# Reading an antibody interface on a STAS domain

The surface this antibody covers takes in the target's N-terminal tail, the strands beyond it and neighbouring loops rich in polar side chains. The target is a STAS domain-containing protein from Marinagarivorans, and the binder is an Fv, a pair of heavy-chain and light-chain variable domains. Every structure and outcome here comes from computation, with nothing measured at the bench.

Target: MSQSVELELPENLTVAHVQALHEQLETLVDDKKNDSIIAHAKDVRRVDTAGLQLLLVAKEAAKERQISWVWDEPSDVLVGGARLLGMHTKLDIQ

Starting binder: VH: QVQLQQSGPELVRPGASVKISCKASGYTFTLYIINWVKQRPGQGLEWIGWIGPSRGLTKYNEKFKGKATLTVDKSSSTAFMQLSSLTSEDSAVYFCATNVDQDAEYWGQGTTVTVSS VL: DIVMTQAAFSNPVTLGTSASISCRSSKSLSESDGNARLYWYLQRPGQSPQLLIYRTSNRASGVPDRFSGSGSGTDFALRISRVEAEDVGVYYCGQSTEMLATFGTGTKLELK

Predicted structure:
Amino acid sequence: MSQSVELELPENLTVAHVQALHEQLETLVDDKKNDSIIAHAKDVRRVDTAGLQLLLVAKEAAKERQISWVWDEPSDVLVGGARLLGMHTKLDIQ
Amino acid sequence: QVQLQQSGPELVRPGASVKISCKASGYTFTLYIINWVKQRPGQGLEWIGWIGPSRGLTKYNEKFKGKATLTVDKSSSTAFMQLSSLTSEDSAVYFCATNVDQDAEYWGQGTTVTVSS
Amino acid sequence: DIVMTQAAFSNPVTLGTSASISCRSSKSLSESDGNARLYWYLQRPGQSPQLLIYRTSNRASGVPDRFSGSGSGTDFALRISRVEAEDVGVYYCGQSTEMLATFGTGTKLELK
């Protein structure tokens, strides 16, 4: 059966707060043993362009490595921010 | 050293419920999903579902919705499966499994449930 | 629902010869760039299943190199060169797609 890992997204997906998330995402997508990332996004309360670009880069890096990206309960703020910036289709978030 | 230790055998009556446990050690419990698998005597493997310990997110084989309920206790690193409204068709060995390392998959030893009228 | 189909028995084999076990899926399992999420397991009598092969062709840790996996699309195979007595048991293929899992019906390997 496949390896599925859980990722807890923080409340703040903003330029001031993305460094720790960036390091965590690199670890997950660089681990060739991972088949799926379950992104728990219920707690996301603030986003900016830097936070959304980080998620897009990570999701695209996962796709290149055949790692499935699965959204769990994306918050209205996350979905709304992605739509406002025209990134929702590339993030596959609705 | 990764280990999944399951609870002991259960002898139960039809119509009752049973809750079996799967205690995990040797890895970060909240990072990886746990699968549950059924095997009736002389039959093949049947996937029941998985649970993600971080948020309790579950996914079930449609066949087992209403029959199996998956839960976790993060403080004890233990996964549970409750089987309800037991019938003789629920008599089986039940396994928990996790894939912490893709080139090594870890299975519990199995829990035998016997439903006897 | 993806259905995984296996024959219930392999052709009986002599120790030291090769065996091949087939698995067919009801839908294509191919990823866009290669490695389907298809797994092979051995279950010896009275034991938990043991992972042999992951992602079609990768041997799990500690699995002898006489086990090899191949296939794509809907057709997959496990090959065992130089069968040993400890290889007797039931072999299952399994797949994971969209985090749903399905096992094949199992193929019993028998010795002559």
């Amino acid at each position: 059966m496949s390896q599925s890992v859980e990722l807890e997204l923080p409340e703040n997906l903003t330029v001031a707060h993305v460094q720790a998330l960036h390091e965590q995402l690199e670890t997950l997508v660089d681990d060739k043993k991972n088949d799926s990332i379950i992104a728990h996004a219920k707690d996301v309360r603030r986003v900016d362009t830097a936070g959304l670009q980080l998620l897009l880069v990570a999701k695209e890096a996962a796709k290149e490595r055949q790692i499935s990206w699965v959204w769990d309960e994306p918050s209205d703020v996350l979905v709304g921010g992605a739509r406002l910036l025209g990134m929702h289709t590339k993030l596959d978030i609705q | 050293q990764v280990q999944l230790q399951q609870s002991g055998p259960e002898l139960v009556r039809p119509g009752a419920s049973v809750k079996i446990s799967c205690k995990a050690s040797g890895y970060t419990f909240t990072l990886y999903i746990i699968n549950w698998v059924k095997q009736r005597p002389g039959q093949g493997l049947e996937w029941i579902g998985w649970i993600g310990p971080s948020r309790g997110l579950t996914k079930y084989n449609e066949k087992f919705k209403g029959k199996a309920t998956l839960t976790v206790d993060k403080s004890s690193s233990t996964a549970f499966m409750q089987l309800s409204s037991l019938t003789s068709e629920d008599s089986a060995v039940y396994f928990c499994a996790t894939n912490v390392d893709q080139d090594a998959e870890y299975w519990g030893q199995g829990t035998t449930v016997t439903v006897s009228s | 629902d993806i259905v995984m189909t296996q024959a219930a028995f392999s052709n009986p084999v002599t120790l030291g010869t090769s065996a091949s076990i087939s698995c067919r899926s009801s839908k294509s399992l191919s990823e866009s760039d290669g490695n389907a999420r298809l797994y092979w397991y051995l279950q010896r009598p009275g034991q938990s299943p043991q992972l042999l092969i992951y992602r079609t062709s990768n041997r799990a840790s500690g699995v002898p190199d006489r086990f090899s996996g191949s296939g794509s699309g809907t057709d997959f195979a496990l090959r065992i060169s130089r069968v040993e007595a400890e290889d007797v048991g039931v072999y299952y293929c399994g797949q994971s797609t969209e985090m749903l899992a399905t096992f094949g019906t199992g193929t019993k390997l028998e010795l002559k």

Numbering runs sequentially along each chain and follows no antibody scheme. Binder residues are marked heavy-chain or light-chain; unmarked residues are the target's. Each mutant is made from, and compared with, the template, meaning the best design so far.

## Heavy-chain leucine 31 to lysine, light-chain aspartate 33 to tyrosine

The leucine, in CDR-H1, makes a backbone hydrogen bond with Glu6, and the aspartate, in CDR-L1, hydrogen-bonds to Gln66. What follows from adding one charge and removing another?

Prediction: The modelled interface improves, and this mutant becomes the template. The lysine keeps the backbone bond, while the tyrosine only grazes Gln66. Light-chain Tyr54 gains contact with Lys33, but heavy-chain Asp101 loses its salt bridge there. These contacts do not explain the gain.

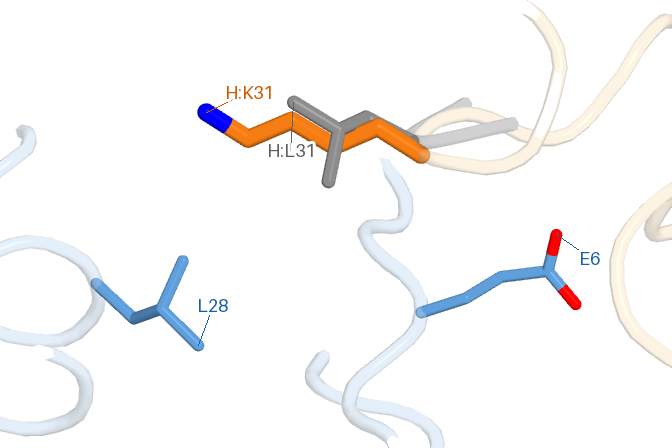
Heavy-chain leucine 31 to lysine beside Glu6 and Leu28, with the old side chain gray, the new one orange and target residues blue. In every panel, a dashed line is a polar contact in that particular model; a bond that most other predictions lack is treated as absent in the text.

## Heavy-chain leucine 57 to phenylalanine, light-chain tyrosine 33 to phenylalanine

The leucine, in CDR-H2, rests against Asp72, and the tyrosine skims Gln66. How do two phenylalanines fare?

Prediction: Predicted affinity is much lower. The heavy-chain ring reaches Ile38 as well as Asp72, and the light-chain residue engages Gln66. However, heavy-chain Lys31 loses its bond to Glu6 and light-chain Arg37 its salt bridge to Asp35. The local gains may come at the cost of fit elsewhere.

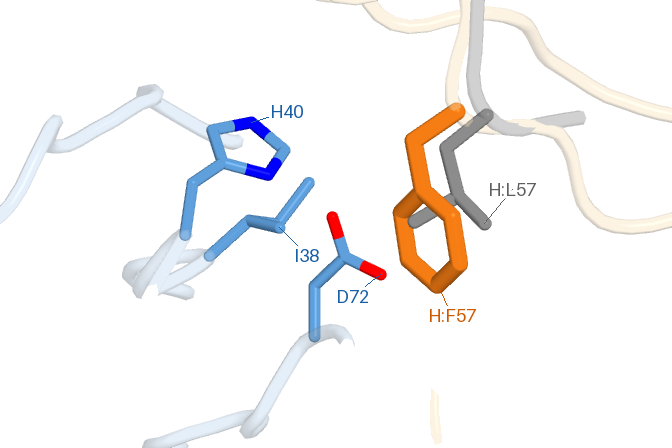
Heavy-chain leucine 57 to phenylalanine, with Ile38, His40 and Asp72.

## Heavy-chain tyrosine 32 to phenylalanine and asparagine 35 to methionine

The tyrosine lies against Gln3 and Val5, and the asparagine touches Met1. What does a less polar surface do at the target's tail?

Prediction: The modelled interaction gets far weaker. Both replacements keep their partners, but Met1 loses contact with heavy-chain framework residues Val37 and Trp107. The longer methionine may crowd the pocket that holds the tail.

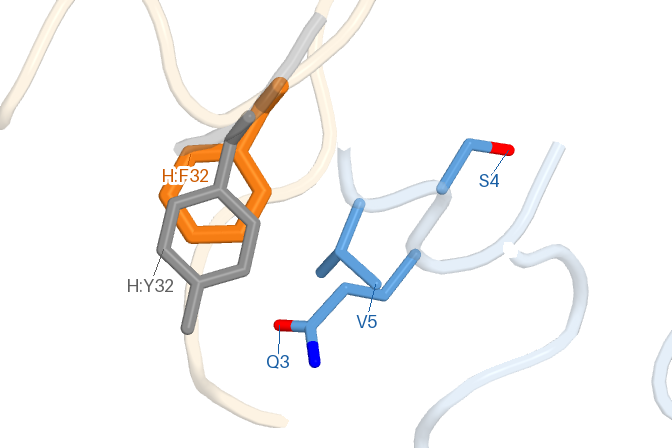
Heavy-chain tyrosine 32 to phenylalanine, with Gln3, Ser4 and Val5.

## Heavy-chain glutamine 102 to leucine, light-chain asparagine 35 to proline

The glutamine, in CDR-H3, only brushes Lys33, and the asparagine, in CDR-L1, has no stable partner. What happens when both amides go?

Prediction: The pair is predicted to be helpful and is carried forward. The leucine nestles against Lys33, Asn34 and Asp35 and forms a backbone hydrogen bond with Lys33; the proline grazes Gln66. Even a polar loop offers carbon atoms to pack against, which may favor leucine, though proline could also contribute by stiffening its own loop.

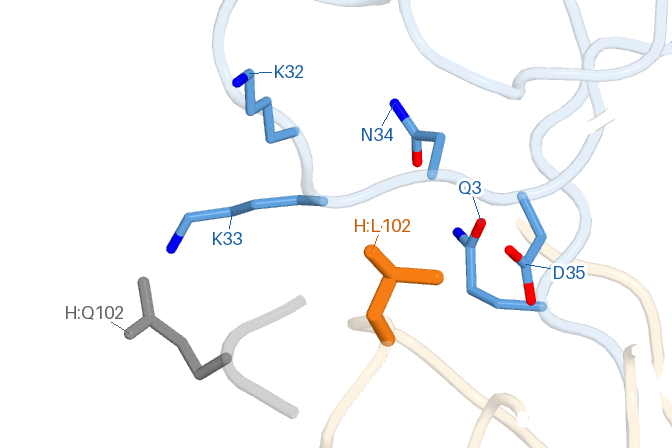
Heavy-chain glutamine 102 to leucine, with the old binder laid onto the new pose near Lys33, Asn34 and Asp35.

## Heavy-chain isoleucine 33 to valine, light-chain arginine 55 to aspartate

The isoleucine contacts Ser4 and pairs with its backbone. The arginine, in CDR-L2, forms a salt bridge with Asp35 and hydrogen-bonds to Gln66. What comes of trimming one and reversing the other's charge?

Prediction: The modelled interface deteriorates sharply, and the binder cannot be placed reliably. Putting an acid opposite Asp35 is the likelier cause, although the valine is not tested alone.

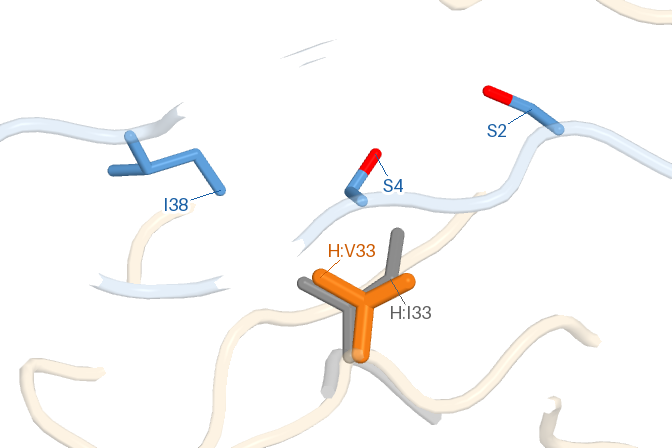
Heavy-chain isoleucine 33 to valine, with Ser2, Ser4 and Ile38.

## Heavy-chain lysine 31 to tyrosine, isoleucine 33 to glycine and glycine 52 to proline

The lysine touches Val5 and bonds to the Glu6 backbone, the isoleucine pairs with Ser4, and the glycine lies just within reach of Glu6. How does this stretch respond to reshaping?

Prediction: The changes are predicted to be very harmful, leaving no trustworthy pose. Glycine removes packing and loosens the backbone, while proline restricts it; either could upset the pairing with the target.

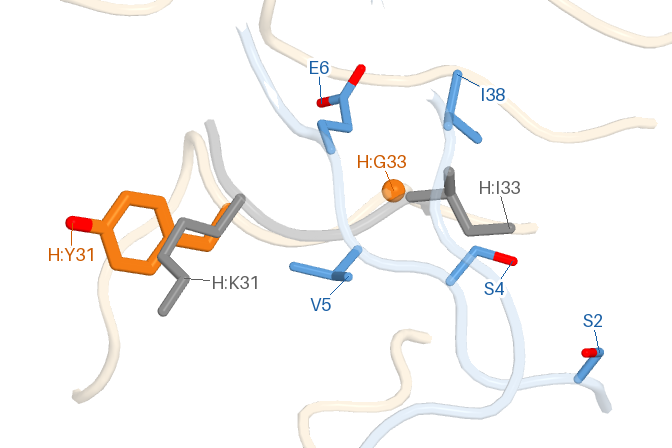
Heavy-chain lysine 31 to tyrosine and isoleucine 33 to glycine, laid onto the template's pose near Ser4, Val5 and Glu6.

## Heavy-chain leucine 57 to histidine, light-chain tyrosine 33 to valine

The leucine now touches His40 and Asp72, and the tyrosine spreads over Lys63, Gln66, Ile67 and Ser68. How much do these side chains matter?

Prediction: The pair is predicted to be harmless, without being helpful, so the template stays. The histidine touches His40 and hydrogen-bonds to Glu8, while the valine keeps only Lys63. The heavy-chain backbone bonds to Ser4 and Glu6 drop out, so gains and losses may be cancelling.

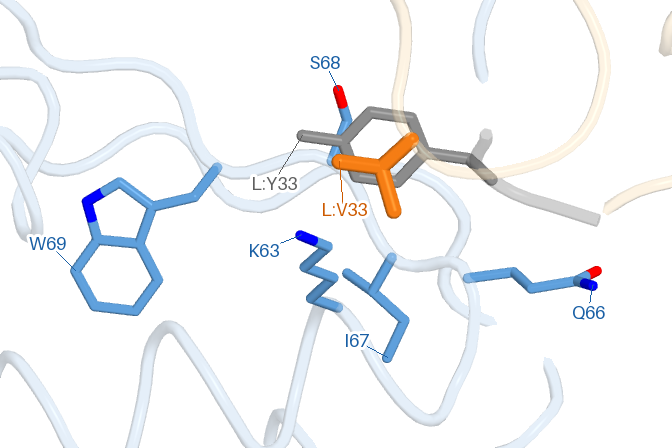
Light-chain tyrosine 33 to valine, with Lys63, Gln66, Ile67 and Ser68.

## Heavy-chain leucine 57 to lysine, light-chain alanine 101 to leucine

The leucine sits by His40 and Asp72, and the alanine, in CDR-L3, lightly touches Met1. What do a positive charge and extra bulk bring?

Prediction: Predicted affinity falls steeply, even though the lysine forms a salt bridge with Asp72 and the new leucine meets Met1. Light-chain Ser96 loses its hydrogen bond to Ser2, again suggesting crowding around the tail. An exposed salt bridge may offer little in return, since water competes for both charges.

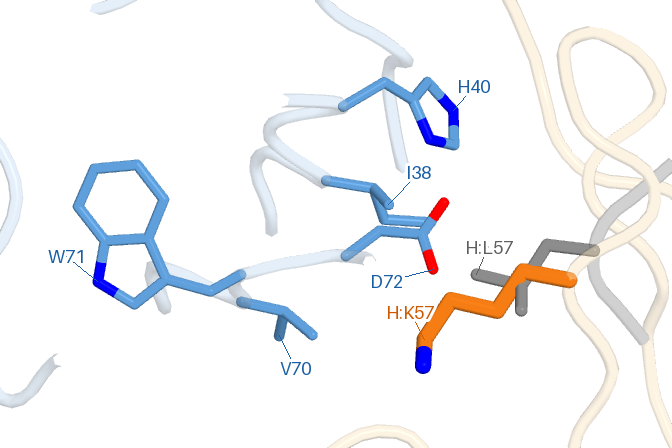
Heavy-chain leucine 57 to lysine, with Ile38, His40 and Asp72.

## Heavy-chain tyrosine 32 to arginine and aspartate 101 to tryptophan, light-chain tyrosine 33 to valine

The heavy-chain tyrosine covers Val5, the aspartate has regained its salt bridge with Lys33, and the light-chain tyrosine lies around Gln66. Where does replacing all three lead?

Prediction: The modelled interaction is much weaker. The arginine leaves Val5 to hydrogen-bond with Asn34, the tryptophan leans on Lys33 without a salt bridge, and the valine contacts Glu64 and Gln66. Because this valine was tolerated earlier, suspicion falls on the heavy-chain changes, perhaps through uncovering Val5.

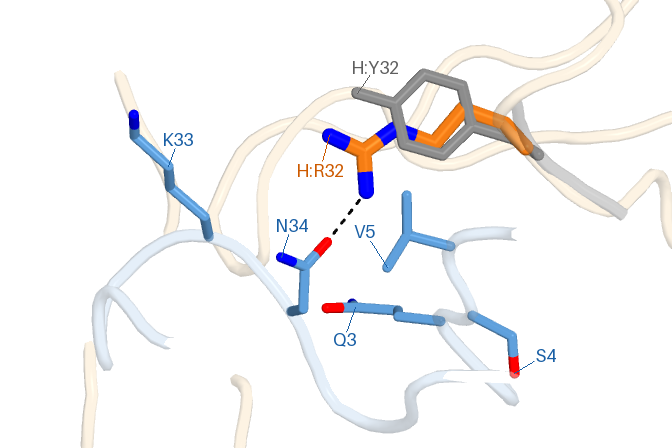
Heavy-chain tyrosine 32 to arginine, with Gln3, Val5 and Asn34.

## Heavy-chain asparagine 99 to alanine and aspartate 101 to serine, light-chain serine 32 to proline

In CDR-H3, the asparagine touches Gln3 and hydrogen-bonds to the Met1 backbone, while the aspartate pairs with Lys33. The serine has no lasting contact. What is the effect of smaller side chains and a stiffer loop?

Prediction: Predicted affinity is higher, and this mutant is the new template. The alanine's backbone bonds to Gln3, the new serine still touches Lys33, and the proline stays clear of the target. Heavy-chain Ile33 and Asn35 both gain contact with Ser2, so the extra room may let the tail settle. No single change can be credited, but the Lys33 salt bridge appears dispensable.

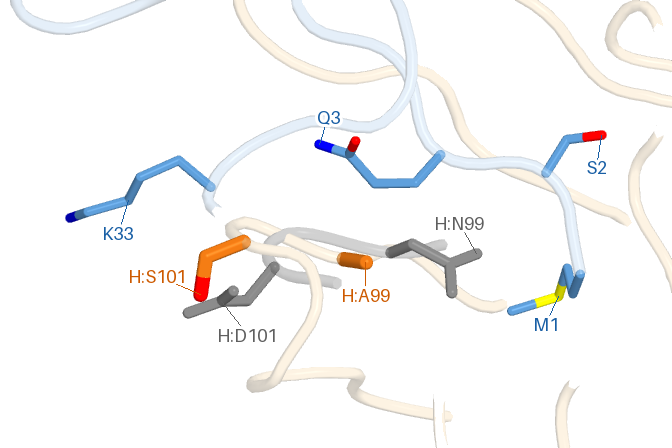
Heavy-chain asparagine 99 to alanine and aspartate 101 to serine, with Met1, Ser2, Gln3 and Lys33.

## Heavy-chain valine 100 to tyrosine and leucine 102 to phenylalanine, light-chain tyrosine 54 to asparagine

The valine skims Gln3, the leucine contacts Gln3 and the loop from Lys32 to Asp35, and the framework tyrosine brushes Lys32. How does moving aromatic bulk into CDR-H3 play out?

Prediction: The modelled interface deteriorates badly. The phenylalanine keeps only Lys32 and Lys33 and loses the backbone bond, while the other replacements make little or no contact. A flat ring may fit this loop less closely than a branched side chain.

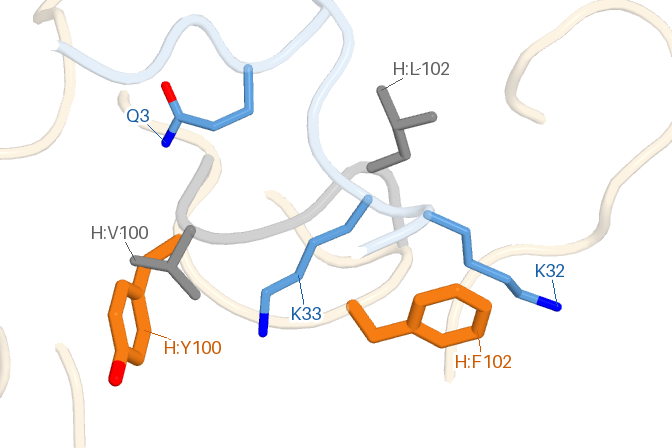
Heavy-chain leucine 102 to phenylalanine and valine 100 to tyrosine, with the old binder laid onto the new pose near Gln3, Lys32 and Lys33.

## Heavy-chain glycine 52 to methionine, light-chain arginine 37 to tyrosine

The glycine sits near Glu6. The arginine forms a salt bridge with Asp35 and hydrogen-bonds to Ser68 and the backbones of Asp35 and Gln66. What happens with these larger or uncharged replacements?

Prediction: Together they are predicted to be severely harmful, and no dependable pose emerges. Tyrosine probably cannot reproduce arginine's charged network, and methionine may lack room.

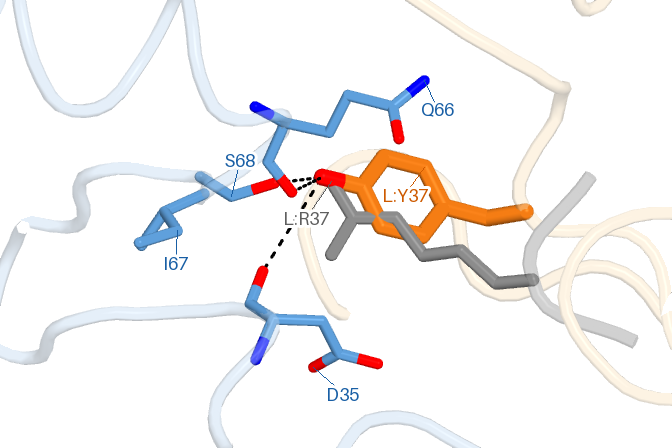
Light-chain arginine 37 to tyrosine, with Asp35, Gln66 and Ser68.

## Heavy-chain lysine 31 to leucine, asparagine 35 to aspartate and glycine 52 to tryptophan

The lysine engages Val5 and Glu6, the asparagine holds Met1 and Ser2, and the glycine borders Glu6. How does this combination fare?

Prediction: Predicted affinity is far lower, and the binder's placement is uncertain. Leucine was accommodated in the starting design, which points toward the aspartate or tryptophan. Every mutant replacing this glycine has lost its pose, suggesting tight space, although each carries other changes.

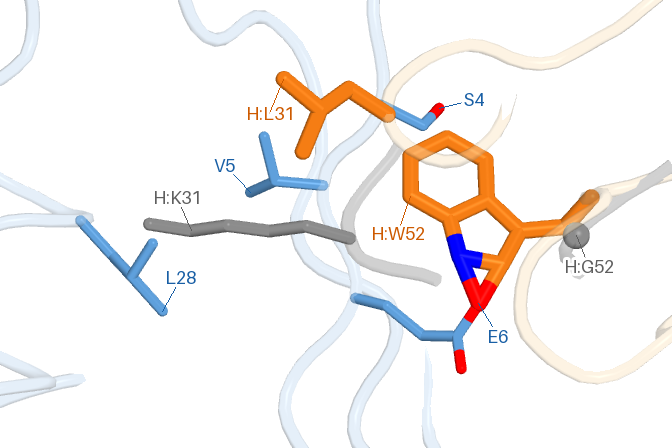
Heavy-chain glycine 52 to tryptophan and lysine 31 to leucine, with Ser4, Val5 and Glu6.

## Heavy-chain arginine 55 to glutamate and leucine 102 to tryptophan, light-chain tyrosine 39 to aspartate

The arginine forms salt bridges with Glu8 and Asp43, the leucine lines the Lys33 loop, and the tyrosine hydrogen-bonds to Asp35. What do two acids and a large ring do?

Prediction: The modelled interaction gets much weaker. The glutamate pairs with Lys42 but sits near Glu8, which probably repels it. The aspartate bonds to the Met1 backbone in place of Asp35, and the tryptophan, like phenylalanine before it, loses the backbone bond with Lys33.

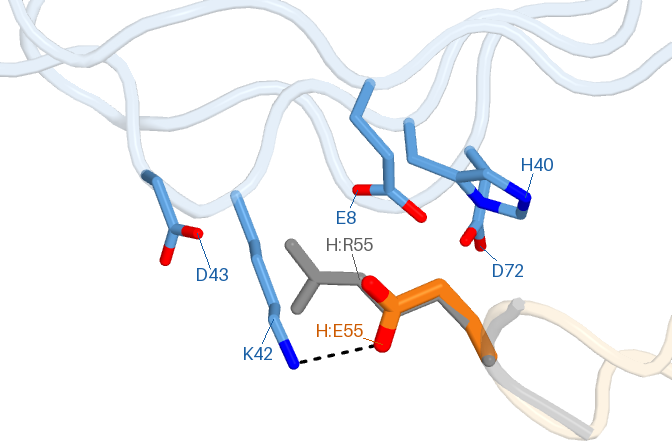
Heavy-chain arginine 55 to glutamate, with Glu8, His40, Lys42 and Asp43.

## Heavy-chain threonine 30 to serine and leucine 102 to isoleucine

The threonine grazes Glu6, and the leucine fits along the Lys33 loop. Does the target distinguish such close relatives?

Prediction: Predicted affinity is about the same, and the template stands. The serine still grazes Glu6, and the isoleucine keeps the loop contacts and backbone bond. This fits a preference for a branched aliphatic side chain.

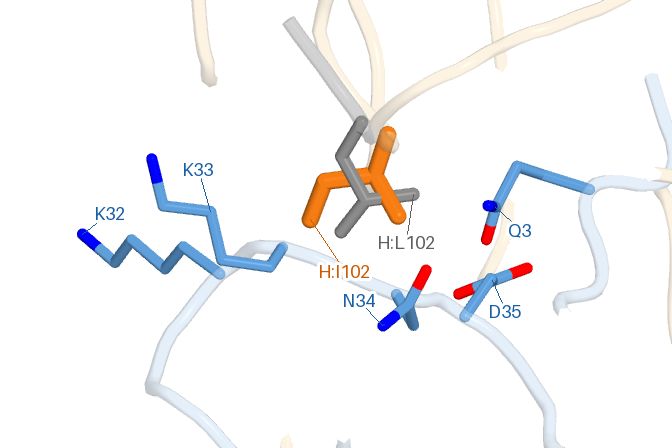
Heavy-chain leucine 102 to isoleucine, with Lys32, Lys33, Asn34 and Asp35.

## What this target wants from a binder

The best design carries heavy-chain Lys31, Ala99, Ser101 and Leu102 with light-chain Pro32, Tyr33 and Pro35. Its predicted binding is far stronger than the starting design's, and its interface is modelled with confidence.

Final binder: VH: QVQLQQSGPELVRPGASVKISCKASGYTFTKYIINWVKQRPGQGLEWIGWIGPSRGLTKYNEKFKGKATLTVDKSSSTAFMQLSSLTSEDSAVYFCATAVSLDAEYWGQGTTVTVSS VL: DIVMTQAAFSNPVTLGTSASISCRSSKSLSEPYGPARLYWYLQRPGQSPQLLIYRTSNRASGVPDRFSGSGSGTDFALRISRVEAEDVGVYYCGQSTEMLATFGTGTKLELK

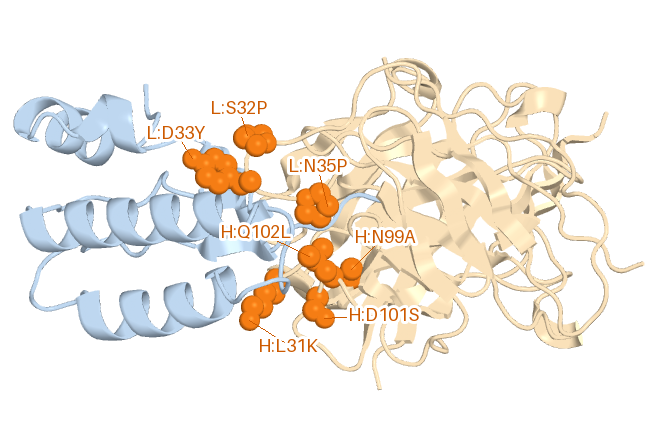
The final complex, with the target pale blue, the binder pale orange and side chains that differ from the start shown as orange spheres.

The predictions favor an uncrowded pocket between the chains for Met1, lined by heavy-chain Asn35, Ala97 and Trp107, with small residues at heavy-chain 99 and 101. Heavy-chain Lys31 and Ile33 pair with the backbone of Glu6 and Ser4, and heavy-chain Tyr32 covers Val5. Leucine or isoleucine at heavy-chain 102 suits the Lys33 loop.

They also favor arginines facing the target's acids: heavy-chain Arg55 at Glu8 and Asp43, and light-chain Arg37 and Arg55 at Asp35. Heavy-chain 30 and 57 and light-chain 33 allow some variation.

The modelled results argue against acids facing those acidic sites, added bulk around Met1, aromatic rings at heavy-chain 102 and replacing heavy-chain Gly52. Each warning is an inference from mutants carrying several changes.